Antibody variants against nucleoside diphosphate kinase

A leucine on a surface loop of nucleoside diphosphate kinase stood out in the site examined here: a hydrophobic side chain among charged neighbours. The kinase was the target, and the binder was an antibody Fv made of a heavy (VH) and a light (VL) variable domain. All structures and binding effects described here were computed, not measured at the bench.

Target sequence: MLEKTLLIIKPDGVKRKLIGEIIKRVENKNLNIIEMKMERVTLAKAEAHYEVHKEKPFYKGLIEFITSGPVVLMVVEGENAIEIIRHLAGETSPTKALPGTIRGDFSLDILENVVHTSDSKENADKEIKNFFK

Starting design: VH: QVQLVQSGAEVKKPGSSVKVSCKASGGTYKNYKFSWVRQAPGQGLEYLGWINLNDGYTKYNEKFKGRVTITADKSTSTAYMELSSLRSEDTAVYYCAREVKIRNGGLFHIEYWGQGTMVTVSS VL: DVVMTQSPLSLPVTLGQPASISCRSSQSVEFDDDDTFLYWFQQRPGQSPRRLIYKVSNRDSGVPDRFSGSGSGTDFTLKISRVEAEDVGVYYCMQQLVSPYTFGQGTKLEIK

Here is the predicted structure of the unmutated complex.
Amino acid sequence: MLEKTLLIIKPDGVKRKLIGEIIKRVENKNLNIIEMKMERVTLAKAEAHYEVHKEKPFYKGLIEFITSGPVVLMVVEGENAIEIIRHLAGETSPTKALPGTIRGDFSLDILENVVHTSDSKENADKEIKNFFK
Amino acid sequence: QVQLVQSGAEVKKPGSSVKVSCKASGGTYKNYKFSWVRQAPGQGLEYLGWINLNDGYTKYNEKFKGRVTITADKSTSTAYMELSSLRSEDTAVYYCAREVKIRNGGLFHIEYWGQGTMVTVSS
Amino acid sequence: DVVMTQSPLSLPVTLGQPASISCRSSQSVEFDDDDTFLYWFQQRPGQSPRRLIYKVSNRDSGVPDRFSGSGSGTDFTLKISRVEAEDVGVYYCMQQLVSPYTFGQGTKLEIK
């Protein structure tokens, strides 16, 4: 089944000049990047994206971070795209993420962790709509 | 084996600046935090910030923002911490630390610390 | 800032006996159920700090198995099953979830 997923290169990934490396890894997985843009995330879009975390003590930090600079937003399509992109990104935790994954190779902090990927088809659909209307 | 060697002790006047170096040798990965921590005499540990030695990306403790600058020289594998507008309260041992991930049939984590640099701010 | 509070601050222990050090954070240091950013350090007299435990319960490479960590939420414990002479020093807990990263005030372990 063809799927769509969202991949965000976060402000730290952009500032650290990792855009090209991440795109290369995505293209090497026989997946198609069907939409791509660079923009600064608005407060409204950030709050919508992180709504599930609104009661967490780190919520304000997440909002401040994602809005702190430009991000690259991508819609990636392909067979099992959600699972493949999640595996490519690696575990969220820097200590759990394996070498060879984006987070394993580049993430230095749990909250500034280079990329976001959608965790389910339901969330991919919501997230794509939030950022790409 | 990763080894962190810091510059020698310094005595400074209030209002001046100090720059402490931390030279790393060894290690298998370049995208790890290189942290700075200080310890005033008889006191606990206080985190200053970190740098990625490879790309220079930094994160500071906001308490010290404006006075602390952390930099790196990738060609010599050396990190630096500069603290300006020194006060007597800045008298402390300053440590650098680095985490290394080692892959040998699994993922292993080791953290290495420098020997410390005593900075004394005399009034 | 997240305040890390240790208890006790001074811990005299008989050689060969267990020791237990408590750490409480002023707010949760859990990111999710599987990922808690609580760390333990040892500083022997005259030496640099040494990390013992990362993420609550995981020993750094080369740390003896007599050291163990546990806890969740805001309440954490470092245990030494049988104290040895080389364990003398100050022990610190630390959180790395919320900037700035913060340490506890330290627990001085001494042999009686």

Numbering runs sequentially along each chain, not by an antibody scheme. Binder residues carry VH or VL, and other numbered residues belong to the target.

In the starting design, that leucine, Leu108, lay against VH Lys33, VH Trp50 and VH Asn52. VH Asp55 formed a salt bridge with Arg16, and VH Lys59 with Glu112. The VL loops reached Phe58, Asp109, Ile110 and the stretch from Thr92 to Lys96. Each trial was built on the current lead, the best design up to that point, beginning with this one.

When VL glutamate 30 was changed to glutamine, the predicted verdict for binding was essentially no change. Either side chain only grazed Phe58, so the charge removed probably contributed little. The starting design remained the current lead.

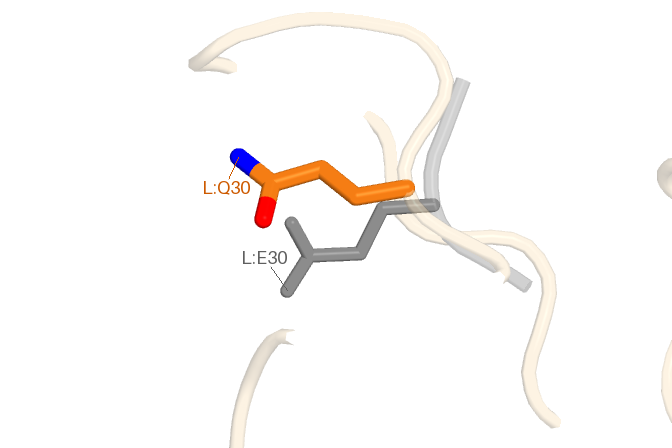
VL glutamate 30 to glutamine, with the old side chain gray and the new one orange; target residues, blue in close-ups, were too distant to be drawn here. In every panel, a dashed line is a polar contact in that particular model; the text goes by what most predictions agree on, which may be fewer bonds.

The VH asparagine 52 to histidine variant, set against the current lead, was predicted to be a far stronger binder. Both residues rested against Leu108, but the flat histidine ring may have offered the leucine a broader surface. The binder also shifted on the target. VH Leu107 came to lie against Pro94 and Asp109, and VH Lys101 moved its hydrogen bond from the backbone of Pro94 to that of Gly104, while VH His109 lost its bond to the Thr95 backbone. The gain may have owed much to this reseating. The mutation was carried forward.

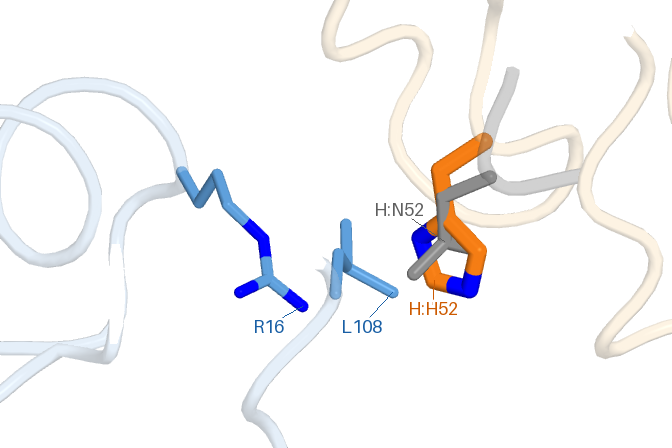
VH asparagine 52 to histidine, with target Arg16 and Leu108.

The next trial looked at VL tyrosine 101 to arginine, and the predicted call was enhanced binding. The tyrosine had hydrogen-bonded to Asp109; the arginine made a salt bridge, answering the carboxylate with a full positive charge. Asp109 also gained a salt bridge from VH Lys33 and a hydrogen bond from VH Trp50, although VH Tyr57 lost its hydrogen bond to Glu112. Better charge pairing around the aspartate was the likely cause, and this variant became the current lead.

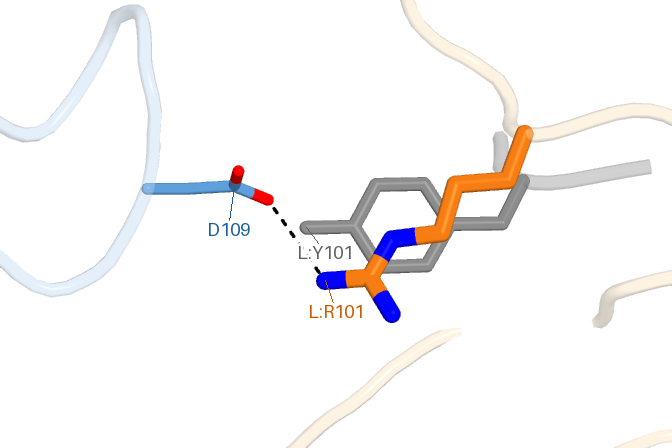
VL tyrosine 101 to arginine, with target Asp109.

When VH histidine 109 to threonine, VL phenylalanine 37 to leucine and VL glutamine 96 to arginine were introduced together, the computed verdict was improvement. Neither residue at VH 109 made a lasting target contact. The smaller VL Leu37 still met Ile110 but no longer reached Pro94 or Thr95. VL Arg96 turned a glancing approach to Asp109 into another salt bridge. That was an attractive explanation, but this trial could not divide the credit. All three mutations were kept.

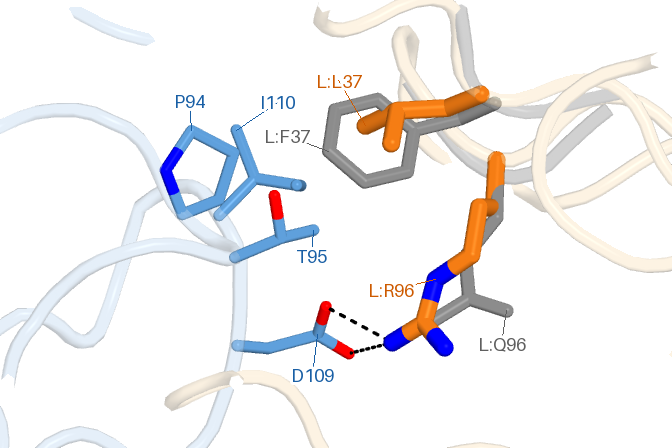
VL phenylalanine 37 to leucine and VL glutamine 96 to arginine, with target Pro94, Thr95, Asp109 and Ile110.

The VH tyrosine 57 to methionine variant was a far weaker predicted binder than the current lead. The tyrosine had spanned Asp12, Lys15, Arg16, Leu108 and Glu112. Methionine kept Asp12 and Lys15 and found Phe65, but let go of the others. The binder shifted, and Leu108 also lost its contact with VH Trp50 and its backbone hydrogen bond from VH Lys33. A rigid ring apparently bridged the target's helix and loop in a way that a flexible chain could not. The tyrosine stayed.

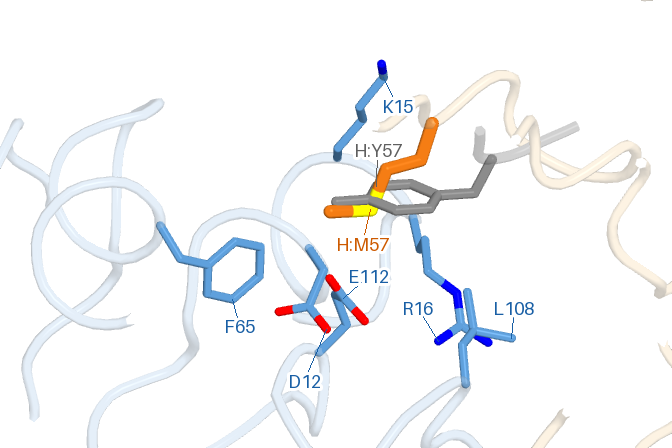
VH tyrosine 57 to methionine, with target Asp12, Lys15, Arg16, Phe65, Leu108 and Glu112.

Another trial combined VH glycine 106 to serine, VL arginine 96 to glutamine and VL arginine 101 to tyrosine. The predicted call was greatly reduced binding. The serine formed a main-chain hydrogen bond with the Pro94 backbone. Asp109, however, lost its salt bridges to the arginines and to VH Lys33, along with its contacts to VH Trp50, and received a tyrosine hydrogen bond in return. Dismantling that charged network was the probable cause, though the serine could not be excluded on this evidence. None of the mutations was kept.

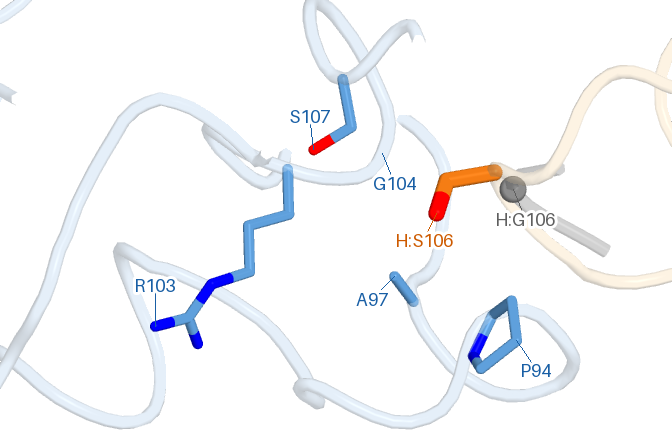
VH glycine 106 to serine, with target Pro94, Ala97, Arg103, Gly104 and Ser107.

With VH glycine 106 to serine introduced alone, the modelled verdict was no real change. The glycine had skimmed Pro94 through Ala97, whereas the serine hydrogen-bonded to the Pro94 backbone and leaned on Ala97. These added contacts brought no evident benefit, and the glycine stayed. The result also pointed to the paired arginine replacements as the source of the preceding loss.

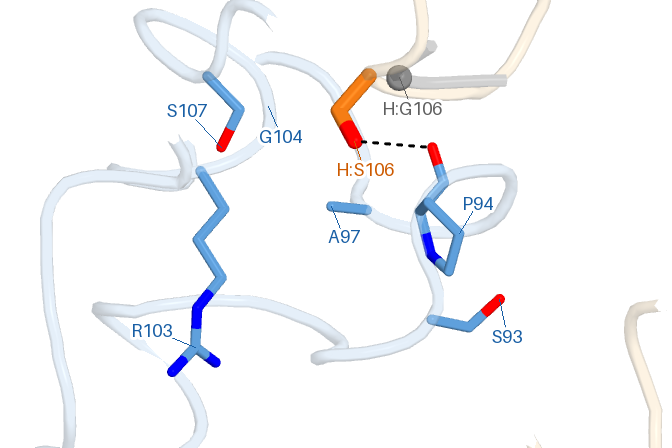
VH glycine 106 to serine, with target Ser93, Pro94, Ala97, Arg103, Gly104 and Ser107.

The VL aspartate 35 to glutamate variant, compared with the current lead, was predicted to be a roughly equivalent binder. The longer acid preserved the hydrogen bonds to Ser93 and Thr95, though it no longer sat against Pro94. Either carboxylate seemed able to serve this hydroxyl-bearing loop. The aspartate was retained.

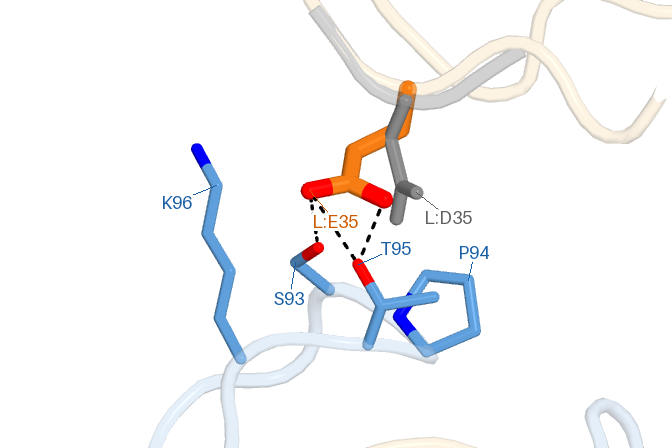
VL aspartate 35 to glutamate, with target Ser93, Pro94, Thr95 and Lys96.

Next came VH histidine 52 to phenylalanine, VH phenylalanine 108 to tyrosine and VL aspartate 35 to glutamine, for which the prediction was reduced binding. Both new VH rings touched Leu108, as their predecessors had. VL Gln35 lay against Pro94 and Ile110 without the hydrogen bonds to Ser93 and Thr95, and Asp109 lost its links to VH Lys33 and VH Trp50. These polar losses may have explained the decline, but no single mutation could be blamed. The current lead stood.

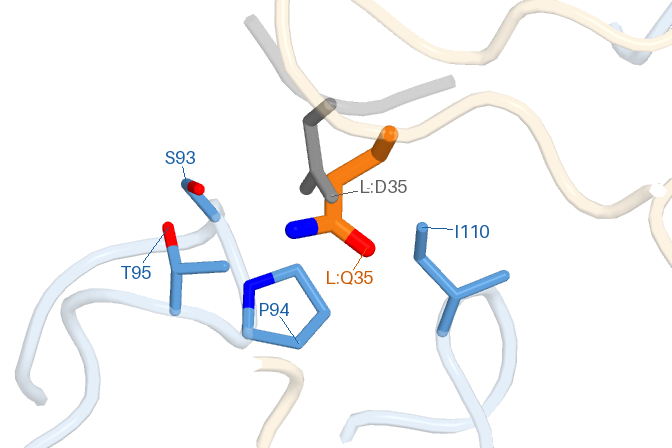
VL aspartate 35 to glutamine, with target Ser93, Pro94, Thr95 and Ile110.

When VL aspartate 32 to tyrosine, VL aspartate 35 to histidine and VL valine 98 to phenylalanine went in together, the predicted verdict was impairment. VL Tyr32 reached His53, Phe58 and Leu62, where the aspartate had hardly met the target, and VL Phe98 added Phe58 to the existing Pro57 contact. VL His35 rested on Thr92, Ser93 and Ile110 but lacked the hydrogen bonds to Ser93 and Thr95. Extra aromatic contact perhaps failed to repay that loss, although the mutations were not separated. All were discarded.

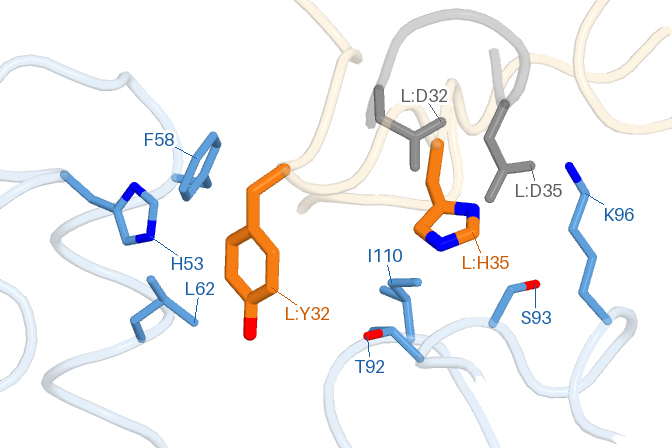
VL aspartate 35 to histidine and VL aspartate 32 to tyrosine, with target His53, Phe58, Leu62, Thr92, Ser93, Lys96 and Ile110.

The VL arginine 96 to leucine variant, set against the current lead, was computed to be a weaker binder. Leucine merely brushed Asp109 and Ile110, and VH Trp50 no longer pressed against Asp109. Because this mutation stood alone, it supported the inference that the lost salt bridge mattered: a hydrocarbon side chain has little to offer a carboxylate. The arginine stayed.

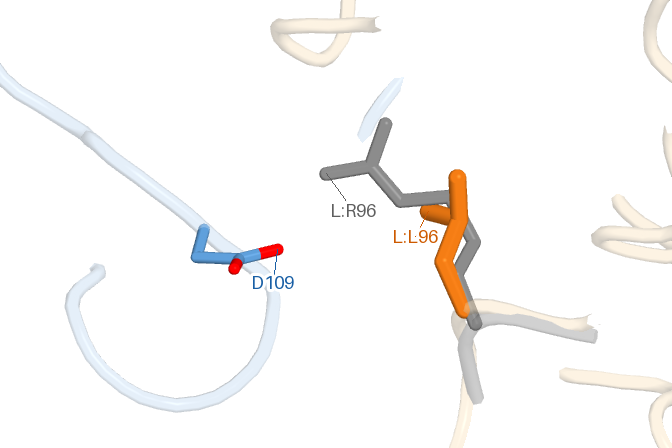
VL arginine 96 to leucine, with target Asp109.

The following trial examined VL lysine 55 to tyrosine, and the predicted call was little effect on binding. Tyrosine stayed against Thr95 but lost the lysine's hydrogen bond to it, and VH Leu107 also drew away from Thr95. That bond appeared dispensable, possibly because VL Asp35 already engaged the same threonine. The mutation was not adopted.

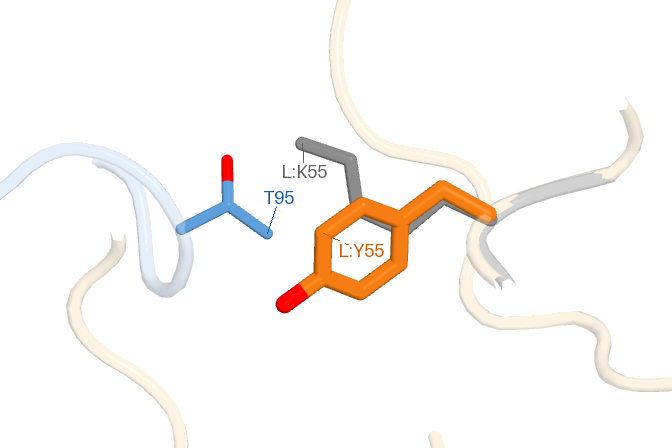
VL lysine 55 to tyrosine, with target Thr95.

When VH tryptophan 50 was changed to valine, the computed verdict was severe impairment. The indole had covered Leu108, Asp109 and Glu112 and hydrogen-bonded to Asp109, whereas the short valine made no consistent contact. VH Tyr57 also lost its hold on Asp12, Arg16 and Leu108, suggesting that the tryptophan had helped position its neighbour. The tryptophan was retained.

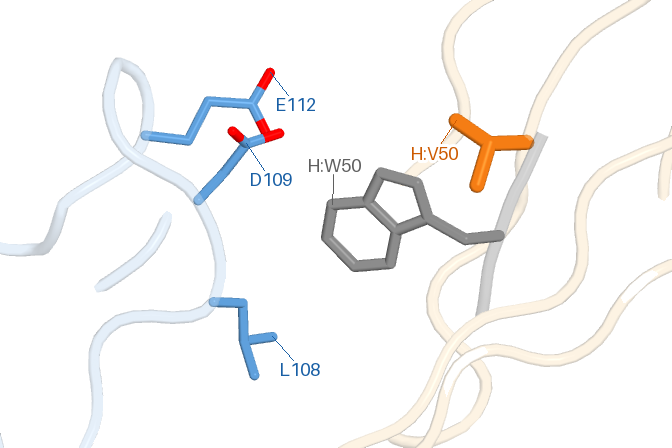
VH tryptophan 50 to valine, with target Leu108, Asp109 and Glu112.

The VL arginine 96 to tyrosine variant was a weaker predicted binder than the current lead. The ring made only faint contact with Leu108 and Asp109. Besides the arginine's salt bridge, Asp109 lost its bridge to VH Lys33 and its hydrogen bond from VH Trp50. As with leucine, bulk seemed no substitute for charge, and the mutation was dropped.

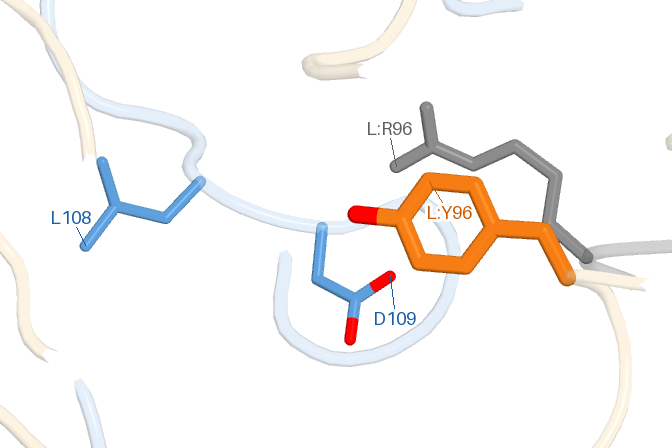
VL arginine 96 to tyrosine, with target Leu108 and Asp109.

The best design overall therefore carried VH asparagine 52 to histidine, VH histidine 109 to threonine, VL phenylalanine 37 to leucine, VL glutamine 96 to arginine and VL tyrosine 101 to arginine. It was predicted to bind far better than the starting design, and its interface was modelled with confidence.

Final design: VH: QVQLVQSGAEVKKPGSSVKVSCKASGGTYKNYKFSWVRQAPGQGLEYLGWIHLNDGYTKYNEKFKGRVTITADKSTSTAYMELSSLRSEDTAVYYCAREVKIRNGGLFTIEYWGQGTMVTVSS VL: DVVMTQSPLSLPVTLGQPASISCRSSQSVEFDDDDTLLYWFQQRPGQSPRRLIYKVSNRDSGVPDRFSGSGSGTDFTLKISRVEAEDVGVYYCMQRLVSPRTFGQGTKLEIK

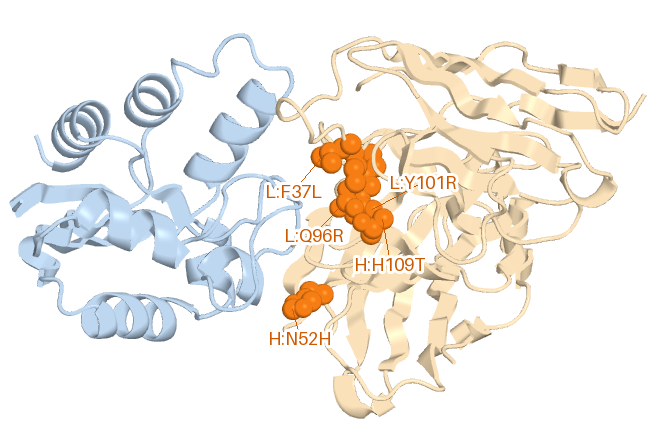
The whole final complex, with the target pale blue, the binder pale orange and the side chains that differ from the start as orange spheres.

Taken together, the predictions favored a binder organized around target Leu108 and Asp109. The leucine was best served by rings: histidine at VH 52, tryptophan at VH 50, and tyrosine at VH 57, which also reached the helix bearing Asp12, Lys15 and Arg16. The aspartate was best served by positive charge, from arginines at VL 96 and VL 101 alongside VH Lys33. Less certainly, since it was removed only in combined trials, an acid at VL 35 suited Ser93 and Thr95. VL 30, VL 55 and VH 106 tolerated the substitutions tried. The predictions argued against replacing the rings at VH 50 or VH 57 with smaller or flexible side chains, against neutral residues at VL 96, and against assuming that added contact elsewhere would pay for lost polar pairing.